A binder for this site on the small subunit of nitrite reductase (NADH) from Mycobacteriales faces a mixed surface. Short strands present nonpolar side chains and polar backbone groups, while charged residues lie on the neighboring loops and helix. Covering nonpolar surface is generally favorable, but a polar group that loses its water needs a new partner.

The target sequence is: MTVIDSHTSVPNDLSRDWTPACTLDALIPGRGVAVLLRGGTQAALFLLDDGRLFAVGNIDPYGRAAVMSRGLVGDRGGEPTVASPLLKQVFSLVDGRCLDDAEVSLGSFEVATVEGVVLVRGGST

The binder is a nanobody (VHH), and it starts as: QLQLVESGGGLVQAGGSMRLSCAASRNILLLEMGWHRQAPGKQRELVASILVPLTEYADSVKGRFTISRDNTKNTVYLQMNSLKVEDTAVYYCAAVNISLEQDYWGQGTQVTVSS

Folding the sequences together gives this model.
């Protein structure tokens, strides 16, 4: 897994797996946006203050609602996190894992930026 | 609604060049844009597509055709070089909104390559 999950280069093998989410300048640091991916999967895309981009599943697995894009961005031990707005469970933005329950994950999605457009790749990593 | 209008088609001799244009009625930056073609008696086939700068081409046109876009004009282009008689077809501009699973099509422009 790439630890720096923002891609600065164009994906070599263009496929219909990628969804254009928004322009980079439309994102607000510390806030998420919901992105409907090809095939109906819903991701939550976050821009951090340091310019890193992350995408995780938008469905809160505990509340079973599509709310993670409205979660509270934070940090735990240097790892970027998002807390559910409903039930306060904390998830890694890097891989989607719930930090307090190894059995639960949001999933994560690759993110790239190409010519000012943020792209999210379908399929969890 | 998104409207797509193609232009630039016509008659050209084999070995010649032609550039097609597709003007969109609204912003195309976040859309997958493409050119398809349909020769008489054949099914419509993808010729080229562009998503941001990422491009794909049918094998039959690689190295001869180039898709590009100008986001300030909401226009997509197909530069066709080294044209062959088998490139004769109606060429359609298409746009795909991936998130809404909606396709939009232009009216088509005829390209005829004579020997």
């Amino acid at each position: 897994m790439t630890v720096i999950d923002s891609h600065t280069s164009v994906p070599n093998d263009l496929s219909r797996d990628w969804t254009p989410a928004c322009t980079l300048d439309a994102l607000i640091p510390g806030r998420g946006v919901a992105v409907l991916l090809r095939g109906g999967t819903q991701a939550a895309l976050f821009l951090l203050d340091d310019g890193r981009l992350f995408a995780v599943g938008n469905i809160d697995p505990y509340g079973r609602a599509a709310v993670m894009s409205r979660g509270l961005v934070g940090d735990r031990g240097g790892e970027p996190t998002v807390a559910s707005p409903l039930l306060k469970q904390v998830f890694s933005l890097v891989d989607g894992r719930c930090l307090d329950d190894a059995e639960v994950s949001l999933g994560s999605f690759e993110v790239a930026t190409v010519e000012g457009v943020v792209l999210v790749r379908g399929g969890s990593t | 609604q998104l409207q797509l209008v193609e232009s630039g088609g016509g008659l050209v001799q084999a070995g010649g060049s032609m550039r097609l244009s597709c003007a969109a009625s609204r912003n195309i930056l976040l859309l997958e844009m493409g050119w398809h073609r349909q020769a008489p008696g054949k099914q419509r086939e993808l010729v080229a597509s562009i998503l941001v700068p990422l491009t794909e081409y049918a094998d039959s046109v690689k190295g001869r055709f180039t898709i590009s876009r100008d986001n300030t004009k909401n226009t997509v282009y197909l530069q066709m070089n080294s044209l062959k008689v088998e490139d004769t077809a109606v060429y359609y501009c298409a746009a795909v909104n991936i998130s809404l699973e909606q396709d939009y099509w232009g009216q088509g422009t005829q390209v005829t390559v004579s020997s």

Residues are numbered sequentially along each chain, not by an antibody scheme. All structures here are modeled, so every effect on binding is a prediction rather than a measurement.

In the starting model, L29 and L30 of the binder's CDR1 loop rest on target V117, with L30 also reaching target C22, and binder E32 forms salt bridges with target R16 and R38. In CDR2, L51 meets target P20, V52 and P53 lie against the target patch of V114, E115 and V117, and L54 touches target L14. In CDR3, I98 leans on target R38, and S99 hydrogen bonds to the backbone of target L36. Substitutions are always in the binder, and each variant is built on and compared with the best design so far, called the template.

With T55V and E101D in place, the binder is predicted to roughly match the template. Neither position 55 in CDR2 nor position 101 in CDR3 holds a steady contact before or after, which may explain why losing a hydroxyl and shortening an acid matter little. The pose shifts and binder I98 reaches target T19, but the template stays.

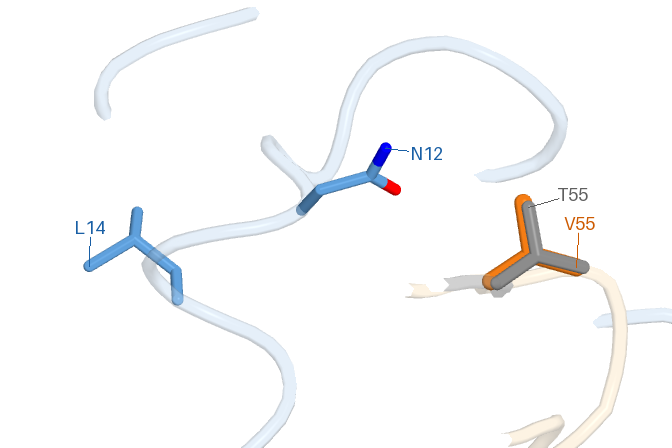
T55V is shown with the old side chain in gray, the new one in orange, and target N12 and L14 in blue. These views use one predicted model apiece and draw its polar contacts as dashes; the text goes by what most predictions agree on, which may be fewer bonds.

Following L30I and S99R, the complex shows impaired binding in the prediction. The variant cannot be placed with confidence, so the fate of the contacts with target C22, V117 and L36 is unknown. Isoleucine moves a branch closer to the backbone and arginine adds length and charge, and either could be responsible. Neither is kept.

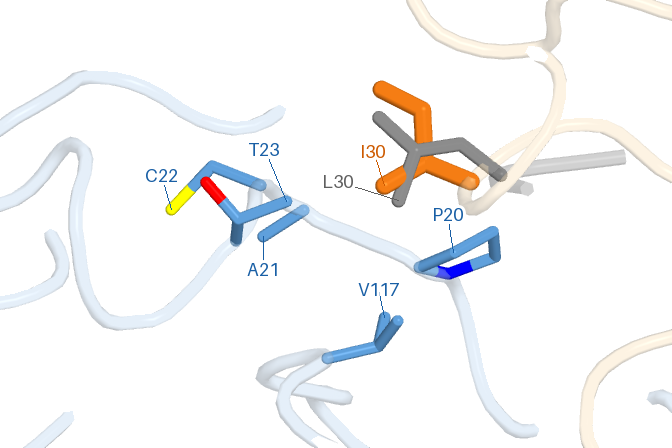
L30I is shown with target P20, A21, C22, T23 and V117.

The modeled interface with E56D and S99Q is likely far better than that of the template. In CDR3, Q99 keeps the hydrogen bond to the backbone of target L36, adds one to the backbone of target P20, and nestles against target L36. Glutamine reaches farther than serine, and its amide can donate and accept at separate atoms, which plausibly lets it span the two sites.

In CDR2, D56 touches target L14, where glutamate has no steady partner. Binder I98 and E101 also gain contacts with target T19 and L36, respectively. The credit cannot be divided between the two substitutions, and both enter the template.

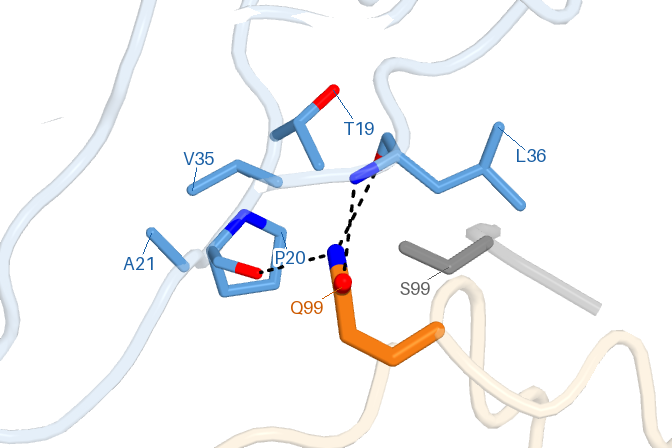
S99Q is shown with target T19, P20, A21, V35 and L36.

If the binder undergoes L30V and I50V, its complex is expected to form about as readily. Each side chain loses one carbon, but V30 still covers target C22 and V117, and position 50 in CDR2 has no lasting contact in either form. The template is unchanged.

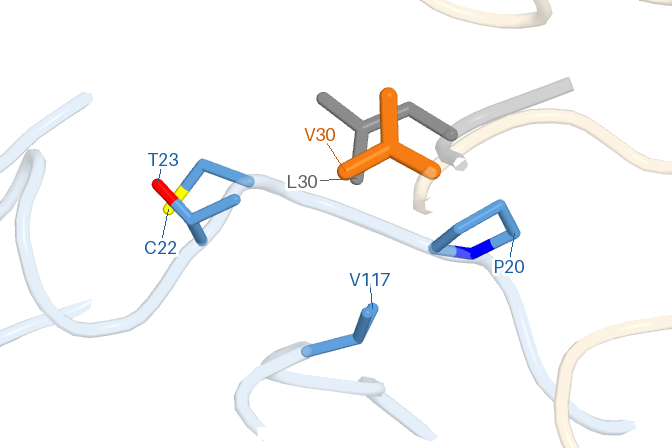
L30V appears beside target P20, C22, T23 and V117.

The binder is altered by I98Y and Q99Y, and its predicted grip is greatly loosened. In the template, these CDR3 positions lie against target T19 and R38 and supply the hydrogen bonds to the target backbone. With two adjacent phenol rings, no reliable pose emerges, so the contacts cannot tell us which ring is at fault. Both are dropped.

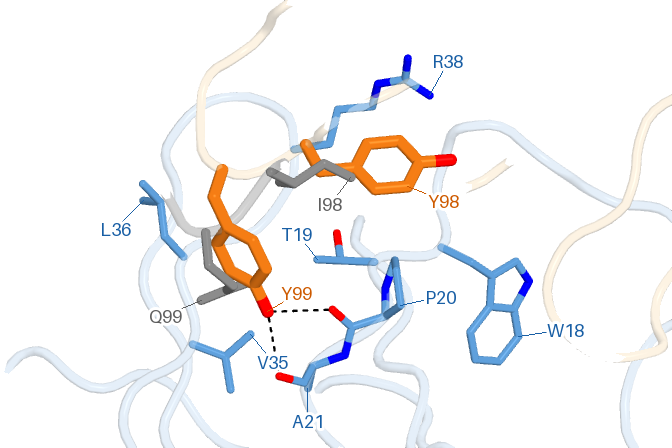
I98Y and Q99Y are shown with target W18 through A21, V35, L36 and R38.

With Q99Y alone in place, the binder is predicted to fall far short of the template, again without a dependable pose. This substitution is therefore enough to cause a large loss, and it is discarded. A rigid ring with one distant hydroxyl probably cannot reproduce the amide's bonds to target P20 and L36.

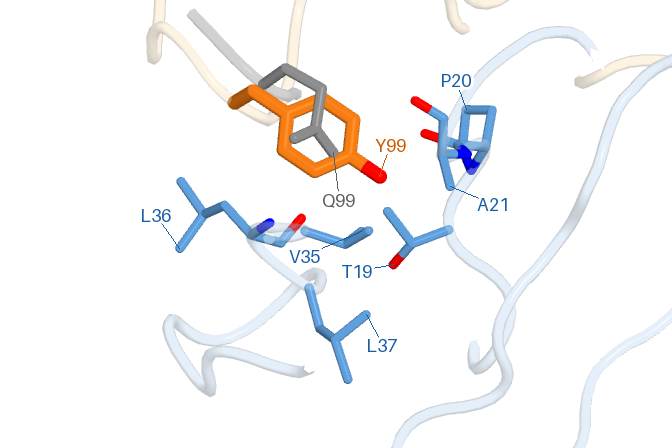
Q99Y is laid onto the earlier design's pose, near target T19, P20, A21, V35, L36 and L37.

Following I98F, the modeled complex shows improved binding. Phenylalanine keeps isoleucine's contacts with target T19 and R38 and extends to target P20. An aromatic face suits both a proline ring and the flat end of an arginine, a likely reason for the gain. Elsewhere, binder D56 acquires a salt bridge with target R16. F98 joins the template.

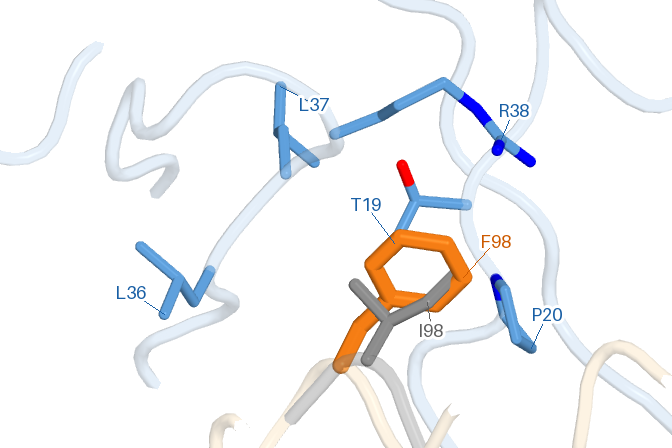
I98F is shown with target T19, P20, L36, L37 and R38.

The computed interface with E32A and F98Y is likely far worse than that of the template. Y98 covers the same target residues as phenylalanine, but alanine in CDR1 cannot replace the salt bridge from binder E32 to target R38. The pose shifts, and the bridge from binder D56 to target R16 also disappears. Lost charge pairing is the natural suspect, though this variant alone cannot establish it. The template stands.

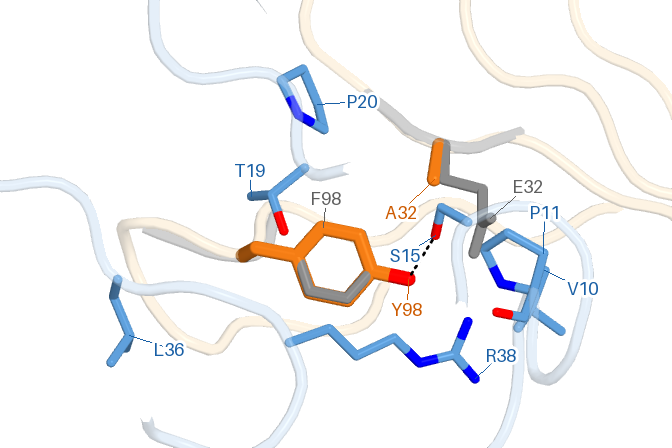
E32A and F98Y are shown with the old binder laid onto the new pose, near target S15, T19, P20, L36 and R38.

If the binder undergoes only F98Y, its complex is expected to form about as readily as the template's. The ring keeps its contacts and gains a hydrogen bond to target R38, perhaps only repaying the cost of taking the hydroxyl out of water. This points to E32A as the main source of the preceding loss. The template retains F98.

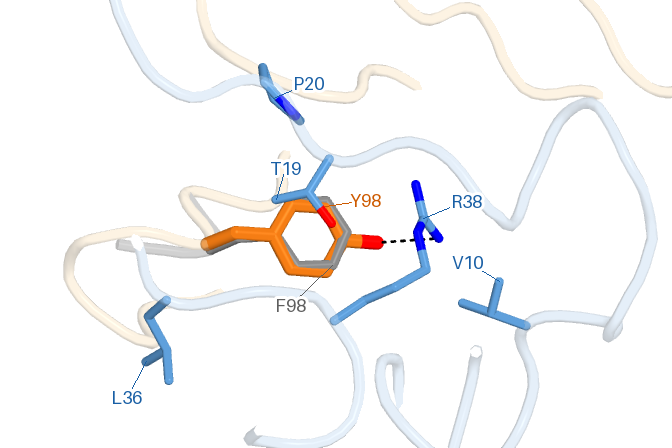
F98Y is shown with the old binder laid onto the new pose, near target V10, T19, P20, L36 and R38.

The binder is altered by V52R and L54H, and its modeled hold is much weakened. In CDR2, R52 trades valine's packing against target V114 and E115 for a salt bridge with that glutamate. H54 stays on target S15 but leaves target W18 for R16, and the pose shifts. An added charge pair apparently does not make up for the nonpolar contact surrendered, and neither substitution is kept.

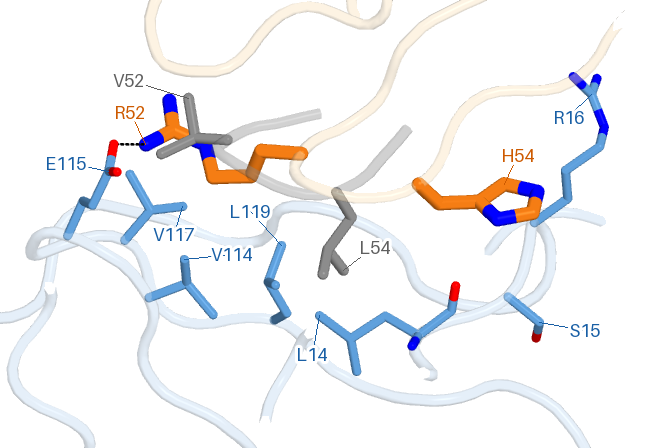
V52R and L54H appear with target L14, S15, R16, V114, E115, V117 and L119.

With N97D and F98L in place, the binder is predicted to underperform the template by a wide margin. L98 still meets target T19 and R38 but misses target P20. Its neighbor Q99 loses both the hydrogen bond to target P20 and a contact with target V35, suggesting that the ring helps position CDR3. Binder position 97 has no steady contact either way, though its new charge may contribute. The pair is set aside.

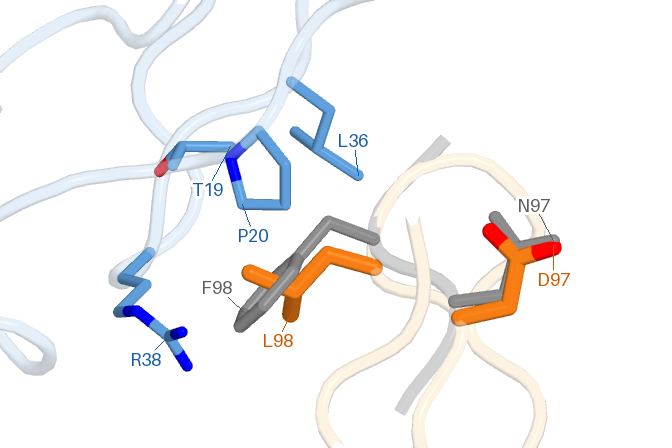
N97D and F98L are shown with target T19, P20, L36 and R38.

Following L29F and F98I, the complex shows severely impaired binding in the model. F29 keeps target V117 and adds target T23, while I98 gives up target P20 and binder Q99 slips off target V35. The earlier comparison at position 98 already favors phenylalanine over isoleucine, so the reversal probably explains at least part of the loss. The effect of L29F remains unresolved, and the template stays.

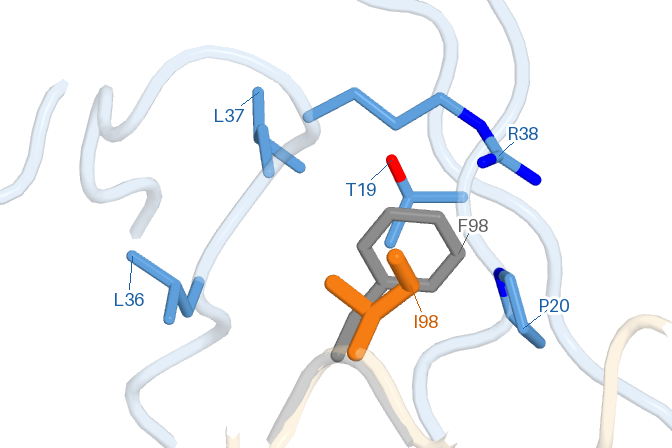
F98I is shown with target T19, P20, L36, L37 and R38.

The predicted interface with D56I and F98P is likely much poorer than that of the template. I56 only grazes target S15, losing the contact with target L14 and the salt bridge to target R16. P98 touches target P20 and R38 but no longer T19, and proline's constrained backbone may reshape CDR3.

In the shifted pose, binder Q99 hydrogen bonds to the backbone of target A21 instead of L36 and moves from target V35 to T19. Binder L30 gains target P20, while binder E101 loses target L36. The new contacts evidently do not compensate, and the variant is dropped.

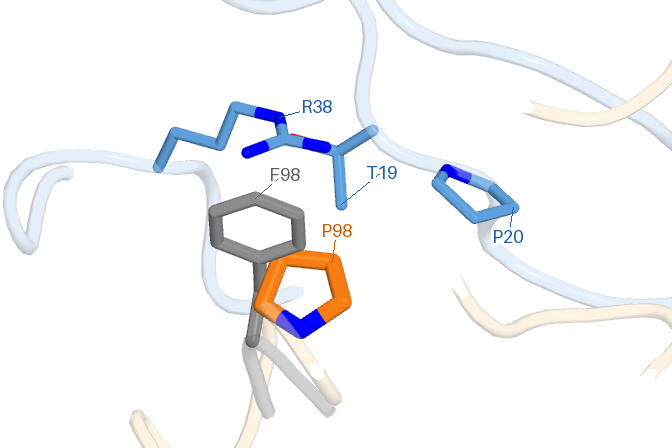
F98P is shown with the old binder laid onto the new pose, beside target T19, P20 and R38.

If the binder undergoes D56Q and Q99V, its complex is expected to form far less readily. There is no trustworthy pose to inspect. Chemically, Q56 lacks the charge that pairs with target R16, and the V99 side chain cannot hydrogen bond to the target backbone, so both may contribute. Neither is carried forward.

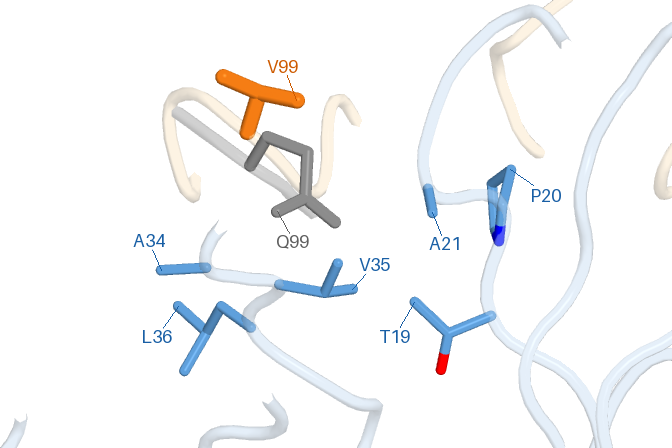
Q99V is laid onto the earlier design's pose, near target T19 through A21 and A34 through L36.

The binder is altered by P53S and E101R, and its predicted grip is tightened. Where proline rests on target V114, S53 only brushes target V114 and E115, and R101 lies against target L36 as glutamate does. The new interaction is elsewhere, a hydrogen bond between the backbones of binder T55 and target S15. Removing proline may let CDR2 settle differently, although the charge reversal in CDR3 could also matter. Both substitutions enter the template.

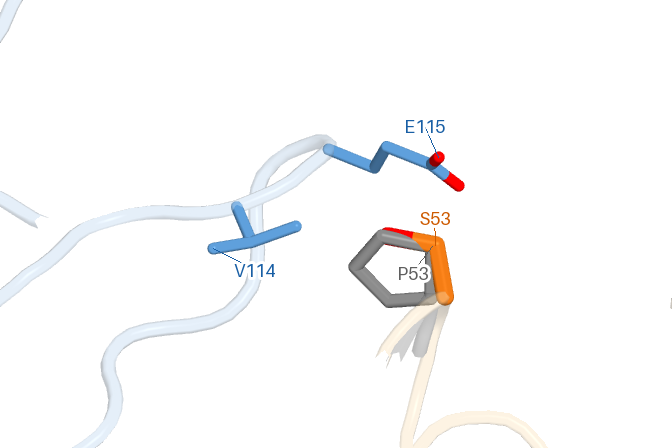
P53S is shown beside target V114 and E115.

With L51F in place, the binder is predicted to do far worse than the template. Both side chains contact target W18, P20 and L119, but the surrounding CDR2 loop suffers: binder S49 and T55 lose their hydrogen bonds to target S15, and binder L54 leaves target W18. Binder F98 gains target L36 and L37, to little avail. The larger ring seems to wedge the loop away, and L51 is retained.

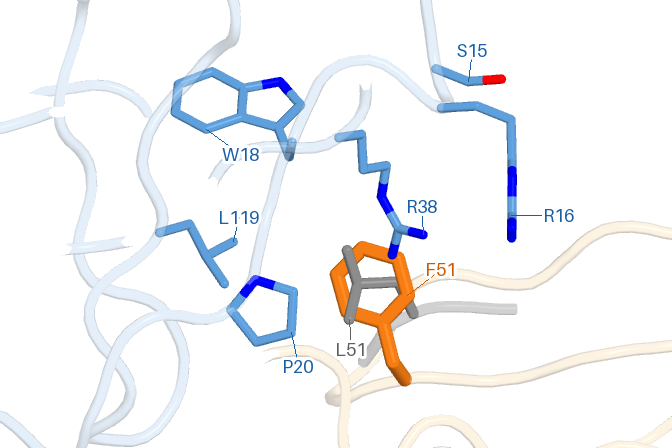
L51F appears with target S15, R16, W18, P20, R38 and L119.

Following L30Y and R101Y, the complex shows greatly impaired predicted binding. Y30 leaves target C22 and V117 for T23, whereas Y101 stays on target L36. Binder L51 loses target W18 and L119, and binder S49 loses its bond to target S15, although binder F98 picks up target L36 and L37. Since leucine and valine both serve at position 30, tyrosine may be too bulky there, but its effect is not isolated. Neither substitution is kept.

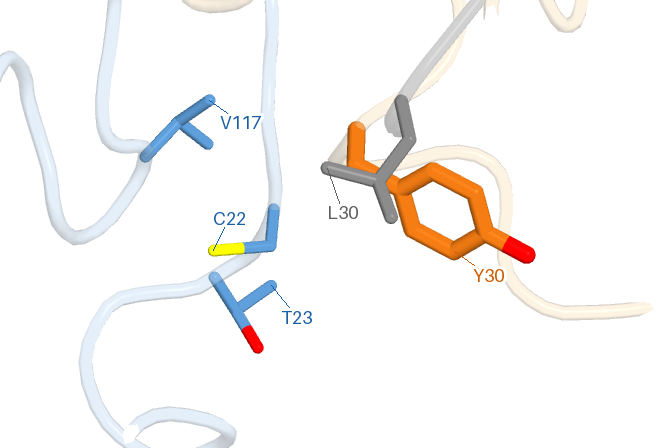
L30Y is shown with target C22, T23 and V117.

The best design overall carries P53S, E56D, I98F, S99Q and E101R, and it has a confidently modeled interface that is predicted to bind far better than the start. Its sequence is: QLQLVESGGGLVQAGGSMRLSCAASRNILLLEMGWHRQAPGKQRELVASILVSLTDYADSVKGRFTISRDNTKNTVYLQMNSLKVEDTAVYYCAAVNFQLRQDYWGQGTQVTVSS

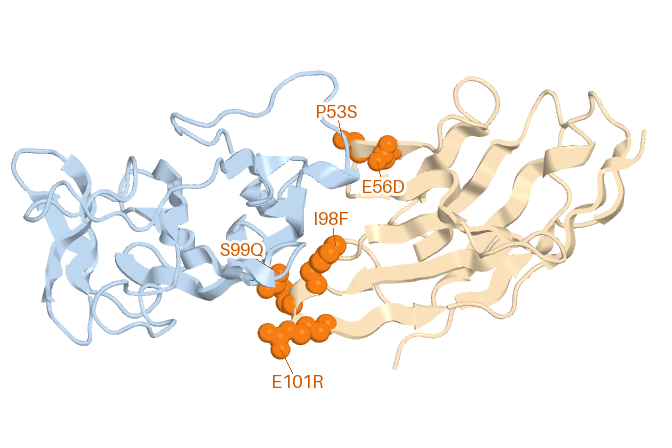
The whole final complex is shown with the target in pale blue, the binder in pale orange, and side chains that differ from the start as orange spheres.

For this target, the predictions favor a CDR3 with phenylalanine or tyrosine at position 98, covering target T19, P20 and R38, and glutamine at 99, bonding to the backbone of target P20 and L36. They favor acids opposite the target's arginines, with binder E32 facing target R38 and binder D56 facing target R16. Moderate aliphatic side chains suit the nonpolar patches: leucine or valine at binder position 30, leucine at 51 and, on less direct evidence, the existing L29, V52 and L54. Binder S53 and R101 are favored as a pair, with CDR2 close enough to hydrogen bond to target S15.

The predictions disfavor phenylalanine at binder position 51, tyrosine at 99, and variants that remove the aromatic ring at 98 or either acid. Combinations that put tyrosine at 30 or polar residues at 52 and 54 also fare poorly, even though they create new contacts.